Mutating a minibinder against a DUF952 protein

The target, a DUF952 domain-containing protein from Paracholeplasma: MIIVNMPMALIDEQPLGISLLENNPFIHASTPELFHRVLPKLIDKTDLAIILIDETKLDSVVKYEDKNNNQLFYPHIYGPINRAAIVSIHPFVVKDGQWIPPERIASDFEF

The starting binder, 64 residues long: SRRTRRIRFLRRELRVLRRELQAARQGRGPNPFFFNFPGFKSPVDIYRFLIRVVQRLLRRALRR

A model of the two together, with the target as the first chain:
């Protein structure tokens, strides 16, 4: 299971993620193990969505790459996200500077 | 067990983050500003934030 963050306004795109691909050859994703590392980028933003993806159902190629040369390999989705691969979509909620995982998926982040 | 693997991972991650914090204090290591982290004013503050997150996750895992 991999995780994509994007503005909530983009979740209706057909195909999903097409706007993100206009400026980058891939869509950034993370894993449950690495998601906490992404939080500093997200904590001050509003109106974000969290998209849980079954990568085995993606039509687009996924490559695990270490763009920062720090031995942390993040999934990069080289293409749009087909609907069949989407497990669920949730709002990204922050209270008092802390990310509040949706209750229904909190266990997915307890790998 | 899943819980044991999770605790082992979080302890390792905490050690890594503390090492990265120490490097950041010395002006070394990855510069988190390359990631455009507008809510944070220094790499040190980013690593302190991450350490607090991992400490909370570890405390939750140990209570189970």

The site spans a helical stretch of the target (H36, R37, L39, P40, K41, I43) and its tail (E110, F111). The binder meets it with two helices and their connecting loop. All structures and binding changes here are computed, not observed in an experiment. Each trial mutates the incumbent, the best design so far, and only a new incumbent carries its mutations forward. Residues are the binder's unless marked as the target's.

In the first helix, E13 and E20 form salt bridges with target R37, and E13 hydrogen-bonds to target H36. After E13->R and E20->G, how well does this binder bind?

Prediction: probably far less well. It docks differently, with R13 reaching target A9 and D12 and G20 unengaged. Target R37 likely needs its acidic partners.

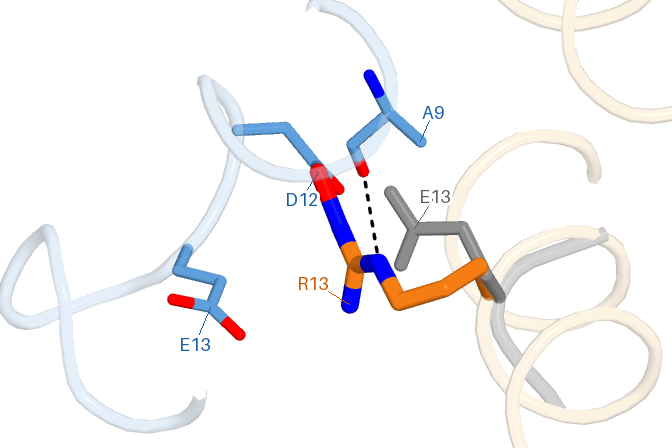
E13->R near target A9, D12 and E13, with the old binder overlaid on the new pose (old side chain gray, new orange, target blue). Each close-up shows one of several predicted models, with close polar atoms joined by dashes; the text follows the consensus of the predictions, so the two can differ.

Loop residue F37 rests on target P40 and K41, while R64 grazes target E110. Is binding enhanced by F37->L with R64->A?

Prediction: yes, enhanced, and this becomes the incumbent. L37 keeps the same partners, and A64 has no stable contact. Leucine may fit this patch better, though either mutation could be responsible.

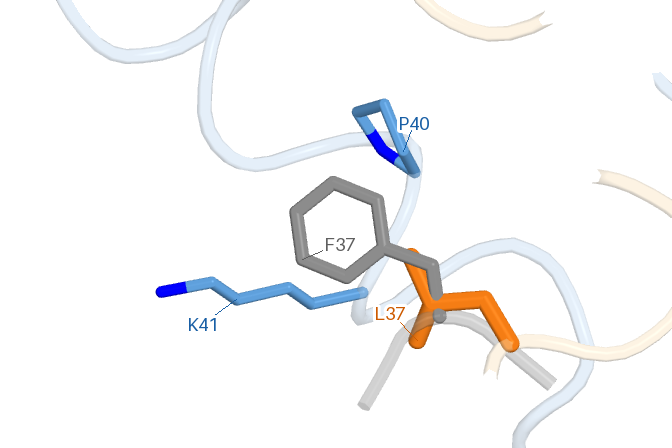
F37->L beside target P40 and K41.

F33 and F35 lack stable contacts, F34 brushes target K41 and N68, and second-helix L50 lies against target R37 and P40. True or false: F33->E, F34->Y, F35->S and L50->V would cost some binding?

Prediction: false; binding improves, and all four enter the incumbent. E33 pairs with target K41 and hydrogen-bonds to target N68. Y34 hydrogen-bonds to the backbone of target R37, V50 meets target H36 and P40, and S35 stays free. The new polar bonds plausibly help.

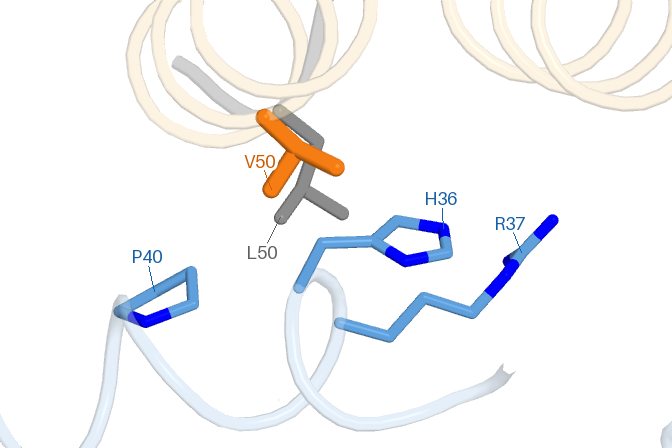
L50->V beside target H36, R37 and P40.

R6 lies on the target's tail, L37 on target P40 and K41, and F49 across target L39, P40 and I43. How does binding fare after R6->Q, L37->I and F49->A?

Prediction: probably much worse. The binder shifts, taking I37 to target M6, P7, K45 and L48. Q6 scarcely reaches target F111, and A49 retains only target P40. Losing the ring's hydrophobic cover may contribute.

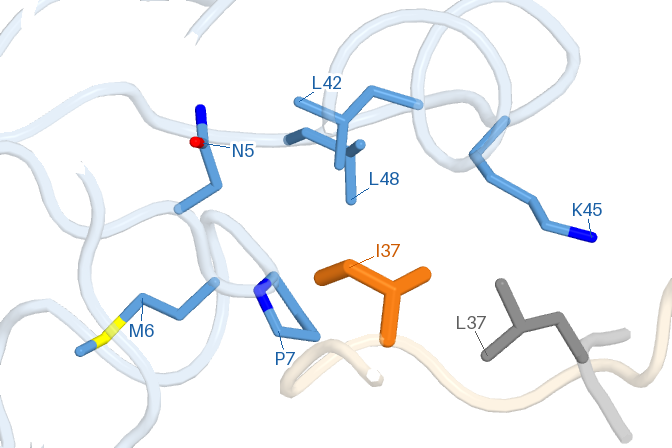
L37->I near target M6, P7, K45 and L48, with the old binder overlaid on the new pose.

L17 leans on target R37, and I46 on target P40. Do L17->W and I46->Q enhance binding?

Prediction: no, it is greatly diminished. No reliable docking emerges, so contacts cannot explain why. Tryptophan may crowd the interface, or glutamine may suit the nonpolar proline poorly.

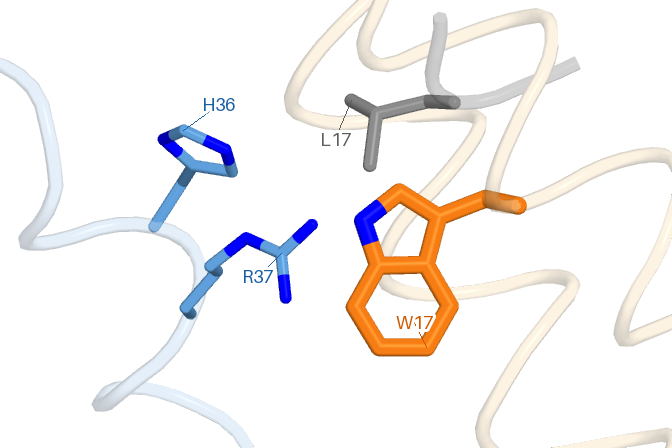
L17->W with target H36 and R37.

R6 touches the target's tail, V50 meets target H36 and P40, and R60 can pair with target E110. True or false: R6->T, V50->M and R60->Y would weaken binding?

Prediction: false; binding is about the same, and the incumbent stays. In a shifted pose, T6 touches target F109 and F111, M50 adds target R37, and Y60 finds target A106 and F109. New packing may offset lost salt bridges, including E20's.

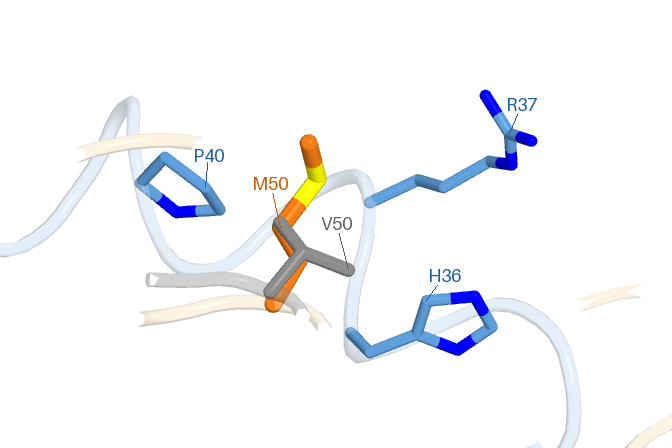
V50->M beside target H36, R37 and P40.

E33 bonds to target K41 and N68, F49 and V50 flank target P40, and R60 can bridge to target E110. After E33->W, F49->S, V50->Q and R60->K, how well does the design bind?

Prediction: probably far less well, with no dependable pose. Removing a salt bridge while making hydrophobic positions polar is a plausible cause.

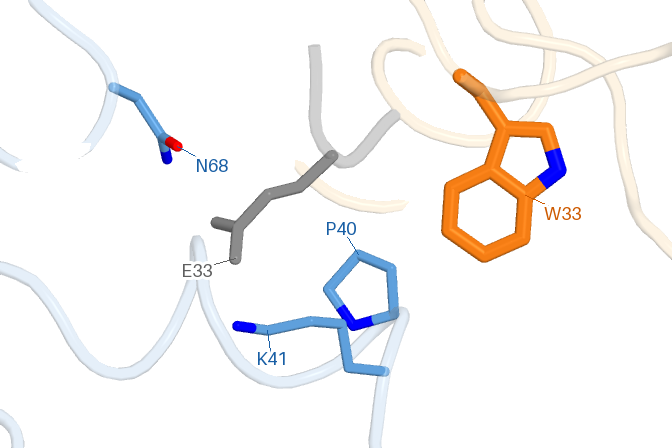
E33->W near target P40, K41 and N68, with the variant overlaid on the earlier pose.

R2 and Y34 hydrogen-bond to the target backbone at E110 and R37 respectively, and E20 pairs with target R37. Is binding enhanced by R2->A, E20->T and Y34->F?

Prediction: no, sharply diminished. A2 and T20 disengage, and F34 touches target R37 but lacks the hydroxyl to bond with it. E33 also loses its salt bridge. These polar losses probably add up.

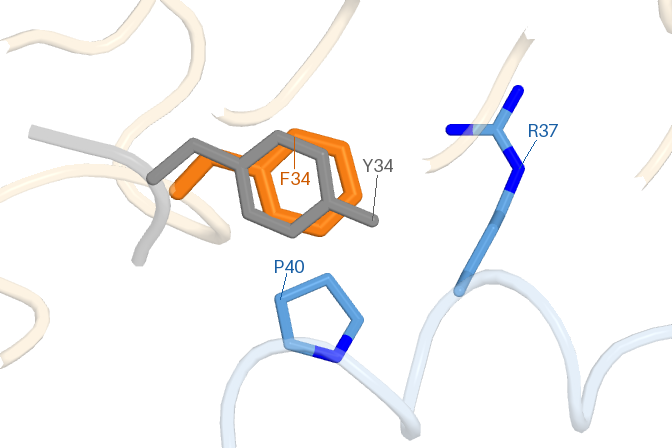
Y34->F beside target R37 and P40.

L17 contacts target R37, L37 covers target P40 and K41, and V54 meets target H36. True or false: L17->R, L37->A and V54->I would sacrifice binding?

Prediction: true, much is lost. The pose moves, A37 keeps only target P40, and I54 remains on target H36. R17 puts positive charge beside target R37, which loses its bridge to E20, so repulsion is a likely factor.

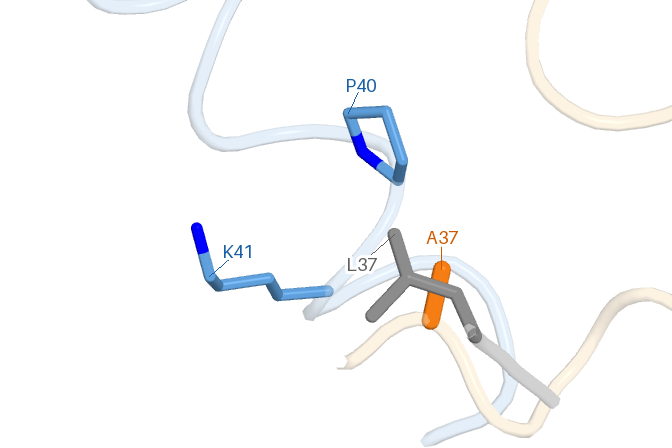
L37->A beside target P40 and K41.

R2 holds the target's tail, E13 and E20 pair with target R37, and N31 skims target N68 and N70. What becomes of binding after R2->H, E13->K, E20->G and N31->S?

Prediction: it is probably far weaker. The binder cannot be placed with confidence. As in the first trial, removing both acids and adding a positive charge likely disfavors target R37.

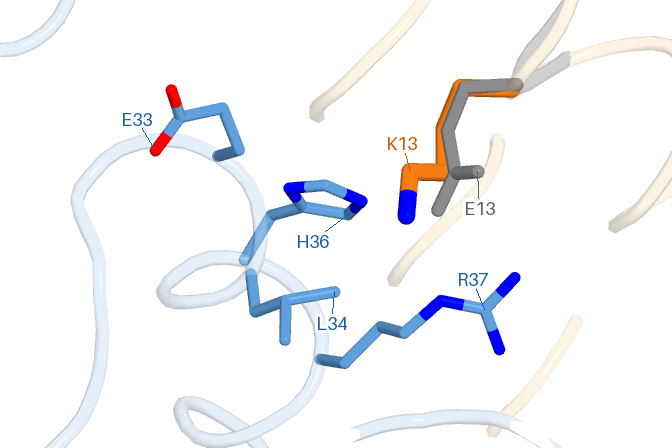
E13->K near target E33, L34, H36 and R37, with the variant overlaid on the earlier pose.

R2 engages target E110 and F111, and L17 lies along target R37. Does the R2->N, L17->Q variant bind more strongly?

Prediction: no, binding is diminished. N2 only grazes target F111, and Q17 target R37, while E20's salt bridge disappears. Shorter reach and poorer nonpolar packing may both matter.

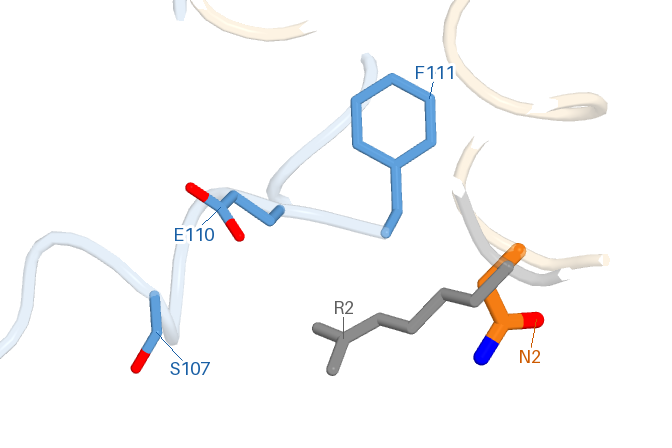
R2->N near target S107, E110 and F111.

R2 holds the target's tail, F9 rests on target E33 and F111, and E13 bonds to target H36 and R37. True or false: R2->Y, F9->E and E13->D would reduce binding?

Prediction: true, by a wide margin. D13 preserves both bonds, but Y2 keeps only the packing on target F111, and E9 sits near the like charge of target E33. That repulsion is a reasonable suspect.

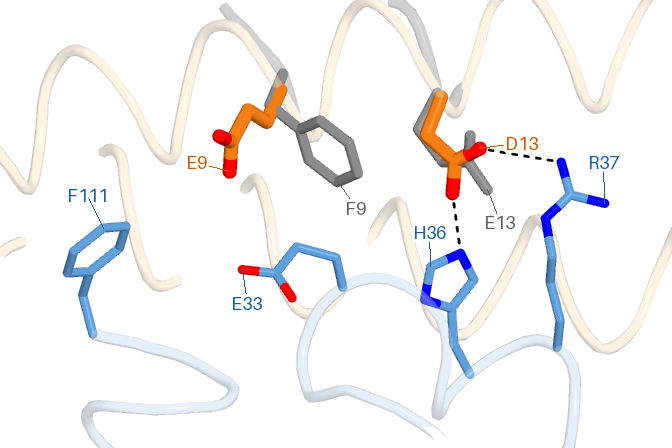
E13->D and F9->E with target E33, H36, R37 and F111.

F9 touches target E33 and F111, while the binder's own E33 bonds to target K41 and N68. After F9->A and E33->P, how well does it bind?

Prediction: probably much less well. The binder shifts, A9 loses contact, P33 moves to target R37, and Y34 loses its backbone bond. Proline may distort the loop while alanine leaves a gap.

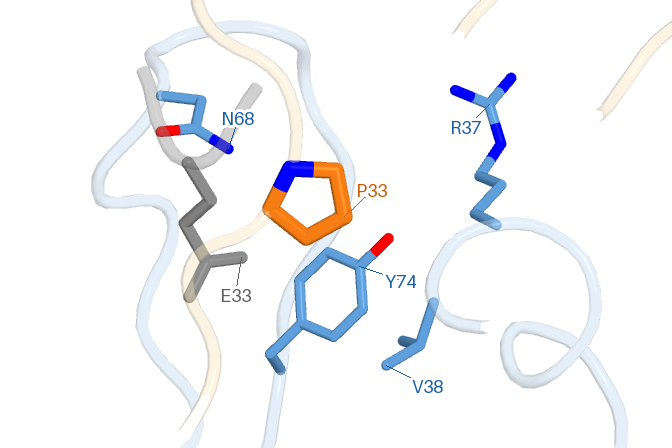
E33->P near target R37, V38, N68 and Y74, with the old binder overlaid on the new pose.

L17, P38 and V53 sit against target R37, D44 and L39 respectively. Is binding enhanced by L17->A, P38->V and V53->A?

Prediction: no, it falls steeply. A17 disengages, V38 and A53 hardly reach their partners, and E20 and E33 lose their salt bridges. Packing may help hold those charged pairs in place.

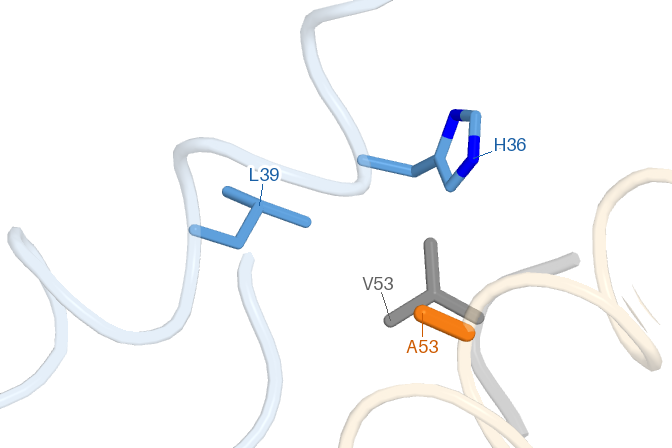
V53->A near target H36 and L39.

R6 meets the target's tail, F9 meets target E33 and F111, and binder E33 pairs with target K41. True or false: R6->E, F9->M and E33->T would cost binding?

Prediction: true, a great deal, and the pose is uncertain. Possibly E6 repels the target's acidic tail, while threonine cannot replace the salt bridge.

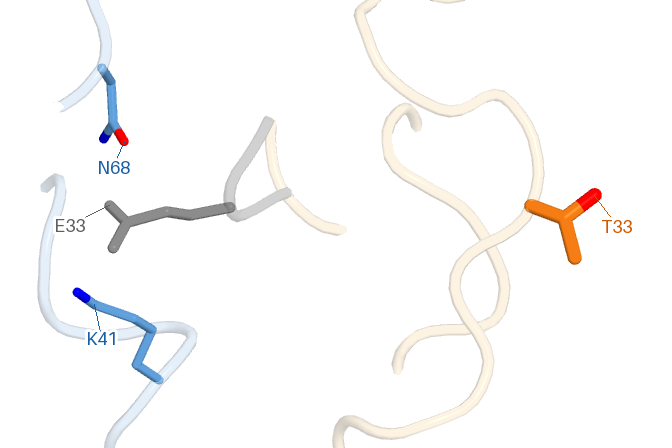
E33->T near target K41 and N68, with the variant overlaid on the earlier pose.

In the incumbent, first-helix Q22, loop G39 and second-helix D45 make no lasting target contact. After Q22->R, G39->P and D45->E, how well does this binder bind?

Prediction: probably better, making it the incumbent. P39 settles against target D44, while R22 and E45 remain unengaged. R6 gains a hydrogen bond to the backbone of target F111. Proline may steady the loop, although its effect is not isolated.

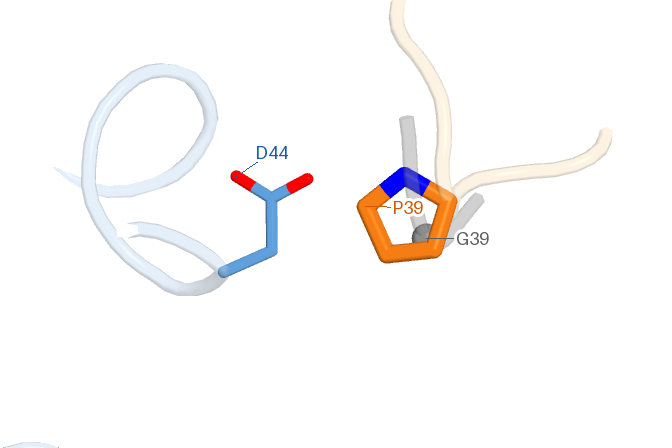
G39->P beside target D44.

This design is the best overall and is predicted to bind far better than the start. It carries Q22->R, F33->E, F34->Y, F35->S, F37->L, G39->P, D45->E, L50->V and R64->A.

Its sequence: SRRTRRIRFLRRELRVLRRELRAARQGRGPNPEYSNLPPFKSPVEIYRFVIRVVQRLLRRALRA

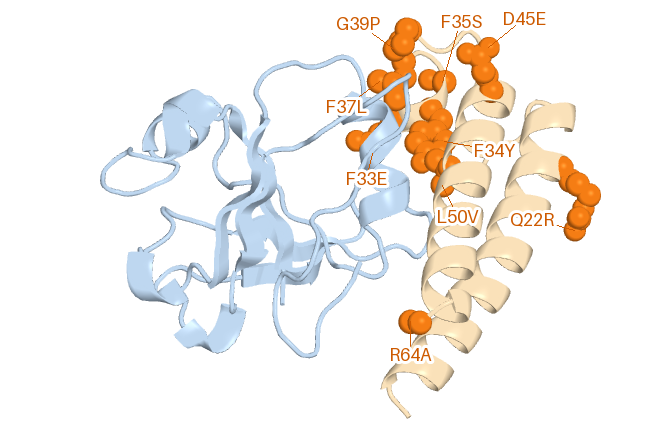
The final complex, with the target pale blue, the binder pale orange and side chains changed from the start as orange spheres.

What does this target want? Because the mutations come in groups, each position's role is an inference. The predictions favor acids at binder positions 13 and 20 facing target R37, another at 33 facing target K41, and a tyrosine at 34 to reach the target backbone. They favor nonpolar cover along the target's helical stretch from F9, L37, F40, I46, F49, V50, V53 and V54, along with leucine at 17, proline at 39, and arginines at 2 and 6 beside the target's tail.

Threonine at 6, methionine at 50 and tyrosine at 60 appear tolerated together. The predictions disfavor positive charge at 13 or 17, negative charge at 6 or 9, and small or polar replacements for the hydrophobic residues around target L39 and P40.